Biochemist: The target is a bacterial ferredoxin: MKVWIDQDLCTGDGLCEEIAPDVFTLLDDGLAYVRDKGKTLSDPGGVEGLAVVPAGQEDGTIESAEECPGECIFIEVD

The starting binder is an antibody Fv: VH: EVQLQQSGPELVKPGASVKISCKASGYTFTKRLMNWVKQSHGKNLEWIGLIGPYAGKTRYNQKFKGKATLTVDKSSRTAYMELLSLTSEDSAVYYCARNKIGILALDVWGAGTTVTVSS VL: DIQMTQTTSSLSASLGDRVTISCRASQDIRIYLHWYQQKPDGTVNLLIFYTSHLQSGVPSRFSGSGSGTDYSLTISNLEQEDIATYFCQQSYNKLLTFGGGTKLEIK

Where do they meet?

Structural biologist: On an acidic surface with exposed hydrophobic residues, including Trp4, Leu9 and Phe74. Target residues have no prefix; the antibody's heavy and light chains take H: and L:, each numbered sequentially. All structures here are computed, so every effect on binding is a prediction rather than a measurement.

Biochemist: True or false: L:Tyr32Phe/L:Lys94Phe binds less well than its parent, the best design so far.

Structural biologist: True, predicted binding is far worse. The substitutions remove the groups that hydrogen-bond to Glu76 and the Gly45 backbone, respectively. No reliable pose emerges, and neither change can be blamed alone.

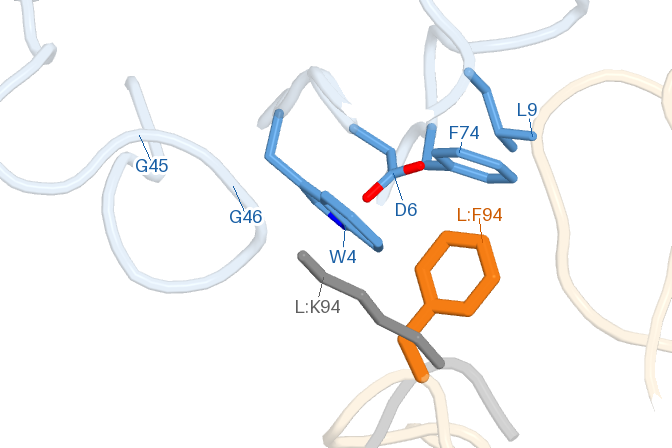
L:Lys94Phe near Trp4 and Gly45, with the old side chain gray, the new one orange and target residues blue. Throughout, dashed lines are the polar contacts of just the one model drawn; the text follows the consensus of the predictions, so the two can differ.

Biochemist: Does H:Leu33Val enhance binding?

Structural biologist: No, it reduces predicted binding. This CDR-H1 leucine rests against Leu9 and Glu71. Valine only grazes them, probably because it is too short.

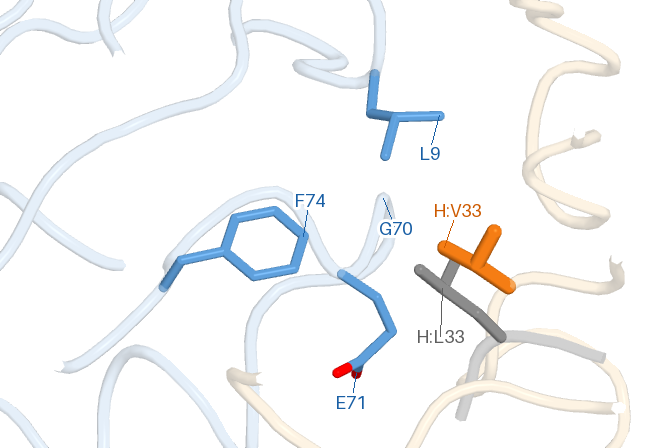
H:Leu33Val beside Leu9 and Glu71.

Biochemist: Will L:Arg30Lys engage the target more strongly?

Structural biologist: No, less strongly in the model. The CDR-L1 arginine forms a salt bridge with Glu76, while lysine finds no lasting contact. Charge alone seems insufficient without arginine's reach.

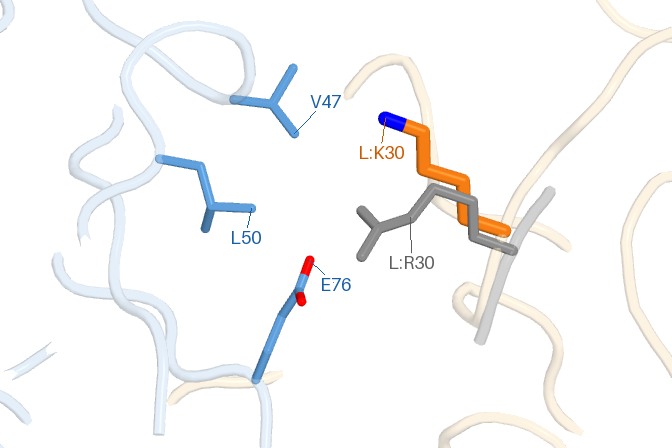
L:Arg30Lys with Val47, Leu50 and Glu76.

Biochemist: Does H:Leu33Arg make the antibody stick better?

Structural biologist: No, computed binding is much worse. The complex has no dependable pose, but a long, charged side chain plausibly fits poorly where leucine meets Leu9.

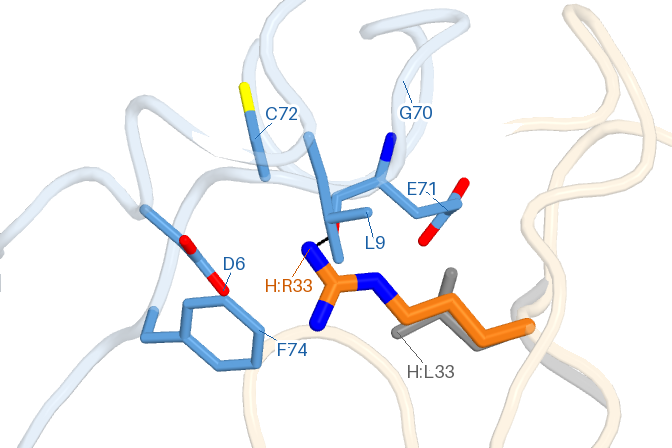
H:Leu33Arg among Leu9, Glu71 and Phe74.

Biochemist: Assess whether H:Leu33Ile/H:Lys57Ile damages binding.

Structural biologist: It does; predicted binding suffers. H:Ile33 keeps the Glu71 contact but loses Leu9. In CDR-H2, H:Ile57 still touches Leu9 but lacks lysine's hydrogen bond to the Cys10 backbone. Either loss could matter.

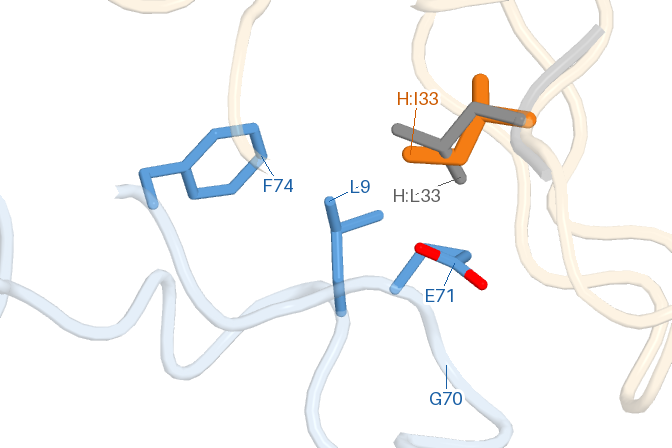
H:Leu33Ile beside Leu9 and Glu71.

Biochemist: True or false: H:Thr30Ser/L:Lys94Leu no longer binds as well as the parent.

Structural biologist: True, it is expected to bind less well. H:Thr30 makes only glancing contact, as does serine. In CDR-L3, leucine lies against Trp4, Asp6 and Phe74, but that packing may not repay losing lysine's hydrogen bond to Gly45.

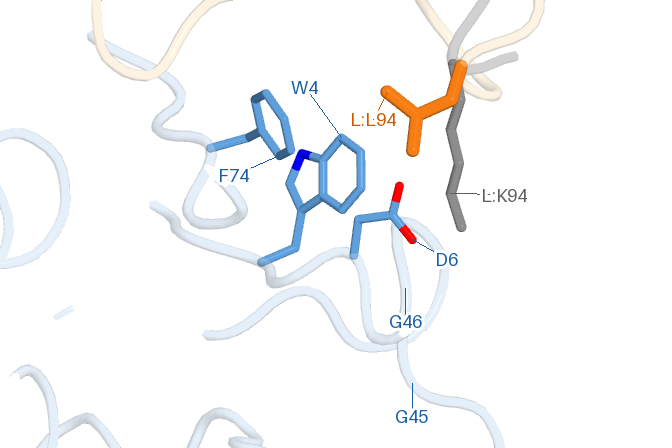
L:Lys94Leu with Trp4, Asp6, Gly45 and Phe74.

Biochemist: Does the H:Arg59Tyr mutant enhance binding?

Structural biologist: No, modelled binding falls. This CDR-H2 arginine pairs with both Asp6 and Asp8, whereas tyrosine just brushes Asp8. The two carboxylates apparently favor a positive partner.

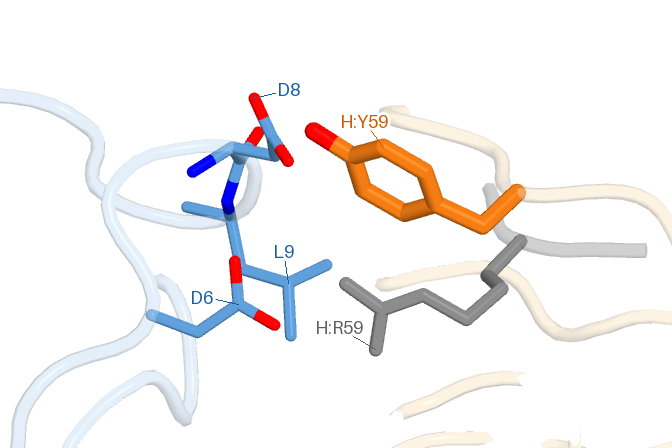
H:Arg59Tyr near Asp6 and Asp8.

Biochemist: Will H:Ala55His/L:Tyr92His engage more strongly?

Structural biologist: No, less strongly by prediction. H:His55 adds packing with Leu9 and Thr11 and a hydrogen bond to the Leu9 backbone, but L:His92 largely loses tyrosine's contact with Val47. That loss may outweigh the gains, though the effects aren't separated.

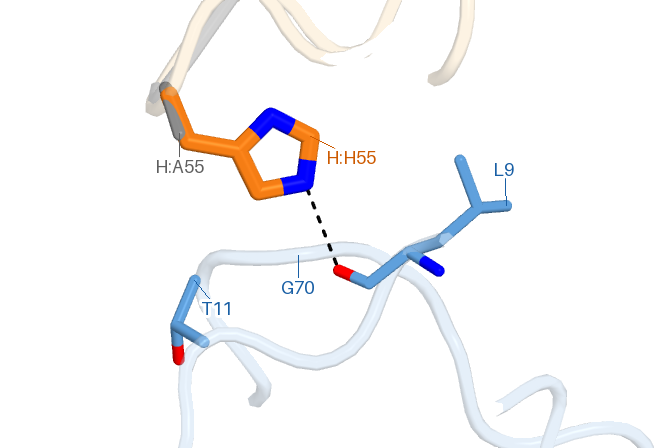
H:Ala55His beside Leu9 and Thr11.

Biochemist: Does H:Asn99Trp/H:Gly102Trp make it stick better?

Structural biologist: No, it makes predicted binding worse. In CDR-H3, H:Trp99 packs against Phe74, and H:Trp102 against Ala65 and Ile75, retaining the backbone hydrogen bond to Ile75. However, H:Ile101 loses its packing with Ala65, and L:Tyr50 with Ile75 and Glu76, suggesting that the bulky rings displace their neighbors.

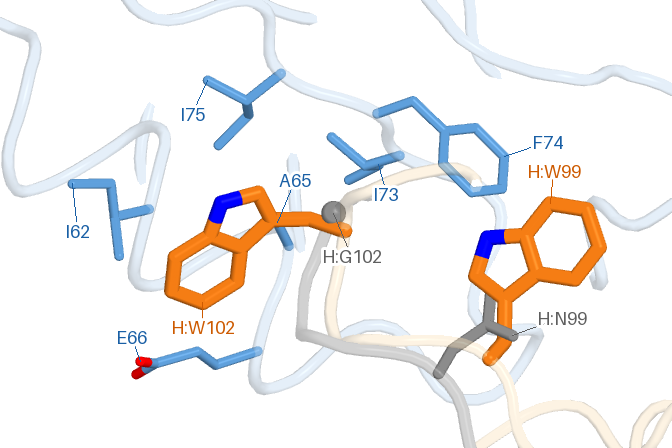
H:Asn99Trp/H:Gly102Trp with Ala65, Phe74 and Ile75.

Biochemist: Assess whether H:Ile101Ala damages binding.

Structural biologist: It does; computed binding weakens. Isoleucine covers Ala65 and Glu66 on a target helix. Alanine scarcely reaches Glu66, so it probably buries less surface.

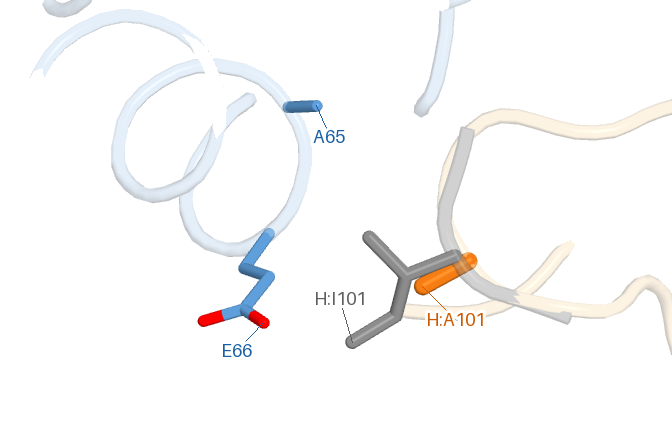
H:Ile101Ala beside Ala65 and Glu66.

Biochemist: True or false: L:Phe49Trp/L:Tyr50Glu binds less well than the parent.

Structural biologist: False; it is predicted to bind better, and becomes the parent. The framework tryptophan packs against Val77, which phenylalanine only skims. In CDR-L2, glutamate gives up tyrosine's contacts with Ile75, stays against Glu76 and hydrogen-bonds to the Val77 backbone. L:His53 also gains a bond to that backbone, and H:Leu104 meets Trp4. A closer fit around Val77 may explain the gain, but neither substitution earns the credit alone.

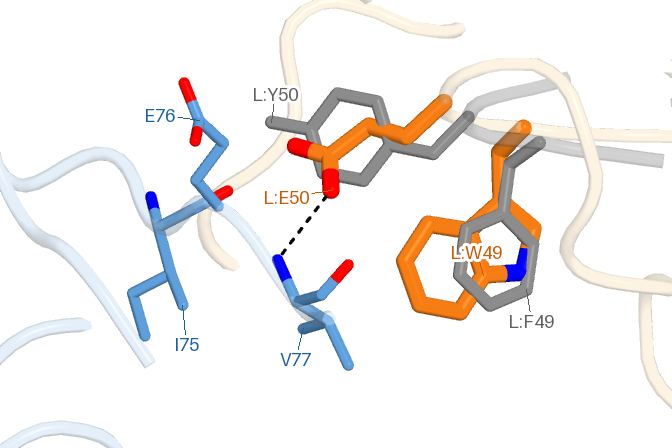
L:Phe49Trp/L:Tyr50Glu alongside Ile75, Glu76 and Val77.

Biochemist: Does adding H:Leu33Arg/L:Tyr32Ile enhance binding?

Structural biologist: No, it sharply reduces predicted binding. There is no trustworthy pose to inspect. Isoleucine cannot supply tyrosine's hydrogen bond to Glu76, but H:Leu33Arg is very damaging alone in the earlier parent and could suffice here.

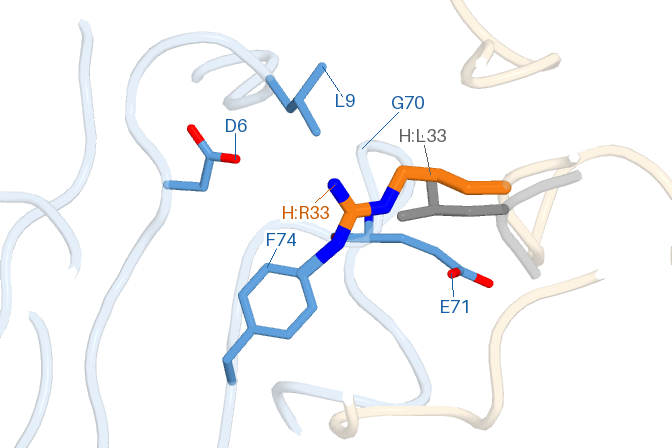
H:Leu33Arg with Asp6, Leu9 and Glu71.

Biochemist: Will L:Tyr32Arg let it engage more strongly?

Structural biologist: Yes, more strongly in the model, and this mutant becomes the parent. The CDR-L1 tyrosine hydrogen-bonds to Glu76; arginine makes a salt bridge there, lies against Trp4 and hydrogen-bonds to the Gly46 backbone. Its flat, positive guanidinium group seems suited to all three partners. Elsewhere, H:Ile103 gains packing with Ile75, L:Arg30 with Leu50 and L:Ile31 with Val77, although L:Lys94 loses a salt bridge to Asp6.

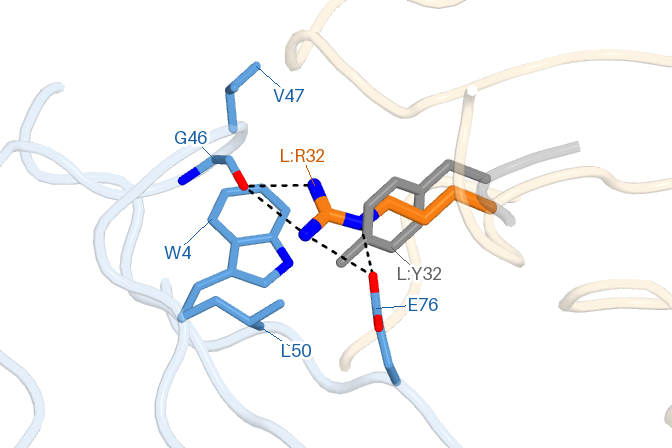
L:Tyr32Arg among Trp4, Gly46 and Glu76.

Biochemist: Does L:Arg32His make it stick better?

Structural biologist: No, expected binding is far worse. Histidine touches Val47 and hydrogen-bonds to Glu76, but the salt bridge and the Trp4 and Gly46 contacts disappear. Being shorter and mostly neutral, it probably cannot span the same partners.

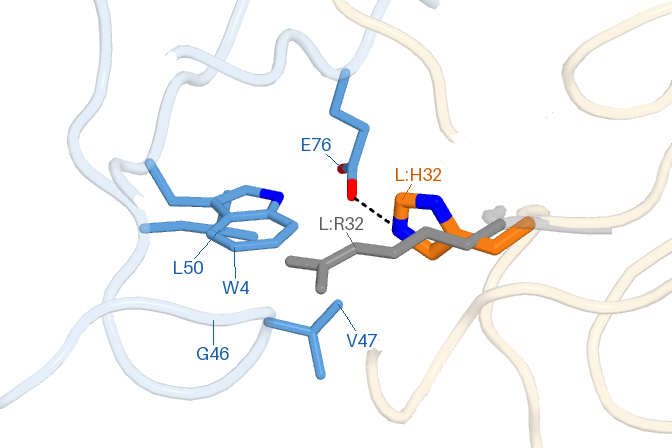
L:Arg32His with Trp4, Gly46, Val47 and Glu76.

Biochemist: Assess whether L:Arg32Val/L:Trp49Arg damages binding.

Structural biologist: It does; predicted binding suffers greatly. Of arginine's contacts, L:Val32 retains only packing with Glu76, while L:Arg49 loses tryptophan's hold on Val77. Both losses may contribute.

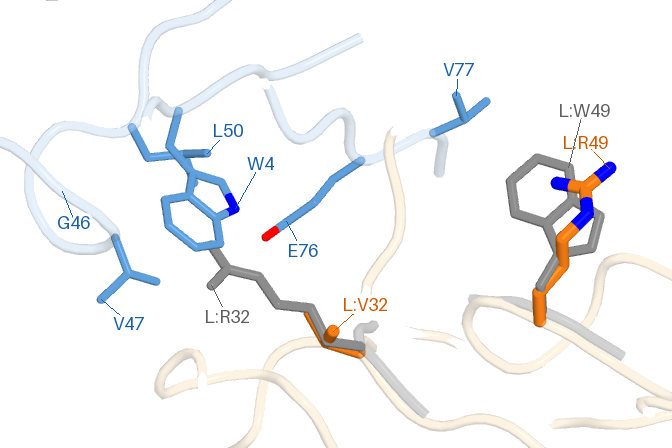
L:Arg32Val/L:Trp49Arg with Trp4, Glu76 and Val77.

Biochemist: True or false: H:Arg32Gln/H:Ile103Glu no longer binds as well as the parent.

Structural biologist: True, modelled binding is much weaker. H:Gln32, like the arginine, hardly contacts Glu71. H:Glu103 loses isoleucine's packing with Ile75, and CDR-L1 sheds contacts too, although L:Lys94 gains salt bridges to Asp6 and Asp8. A carboxylate beside hydrophobic Phe74 and Ile75 is the likelier cause, but it isn't tested alone.

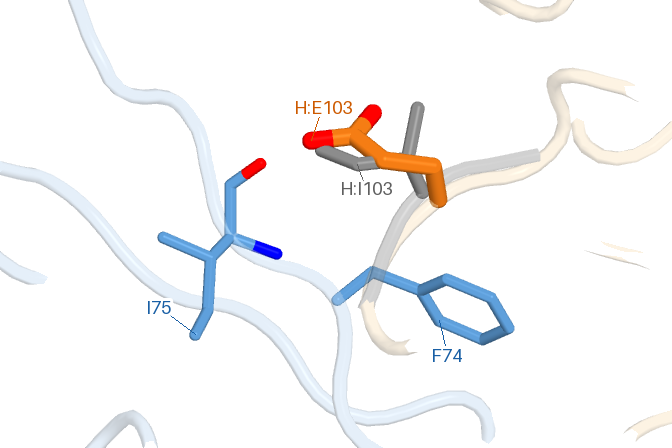
H:Ile103Glu beside Phe74 and Ile75.

Biochemist: Which design is best overall?

Structural biologist: The one carrying L:Tyr32Arg/L:Phe49Trp/L:Tyr50Glu, predicted to bind far better than the start, with a confidently modelled interface: VH: EVQLQQSGPELVKPGASVKISCKASGYTFTKRLMNWVKQSHGKNLEWIGLIGPYAGKTRYNQKFKGKATLTVDKSSRTAYMELLSLTSEDSAVYYCARNKIGILALDVWGAGTTVTVSS VL: DIQMTQTTSSLSASLGDRVTISCRASQDIRIRLHWYQQKPDGTVNLLIWETSHLQSGVPSRFSGSGSGTDYSLTISNLEQEDIATYFCQQSYNKLLTFGGGTKLEIK

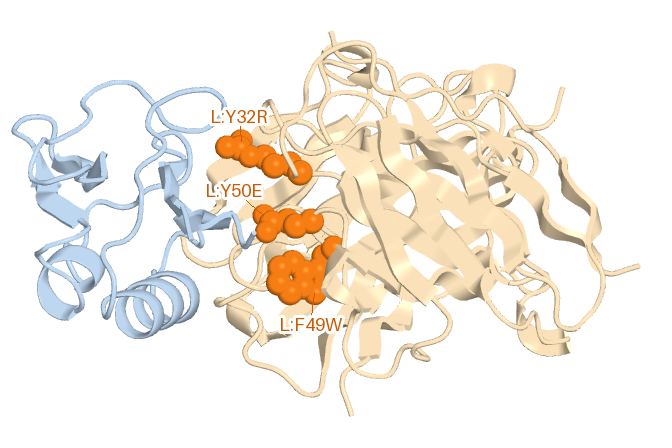
The final complex, with the target pale blue, the binder pale orange and side chains that differ from the start as orange spheres.

Biochemist: What does this target want from a binder?

Structural biologist: The predictions favor arginines that reach its carboxylates: L:Arg30 and L:Arg32 at Glu76, and H:Arg59 at Asp6 and Asp8. They favor well-fitted hydrophobic side chains, with H:Leu33 on Leu9, H:Ile101 on the helix and probably H:Ile103 on Ile75. Around Val77, they prefer L:Trp49 and L:Glu50 as a pair. Backbone hydrogen bonds from H:Lys57, H:Gly102 and L:Lys94, and L:Tyr92 against Val47, also look worth keeping, though that evidence comes from double substitutions.

They argue against trimming the hydrophobic contacts, crowding CDR-H3 with tryptophans, or putting charge at H:Leu33 and probably H:Ile103. Even on this acidic target, positive charge appears to help only where the side chain fits and reaches a partner.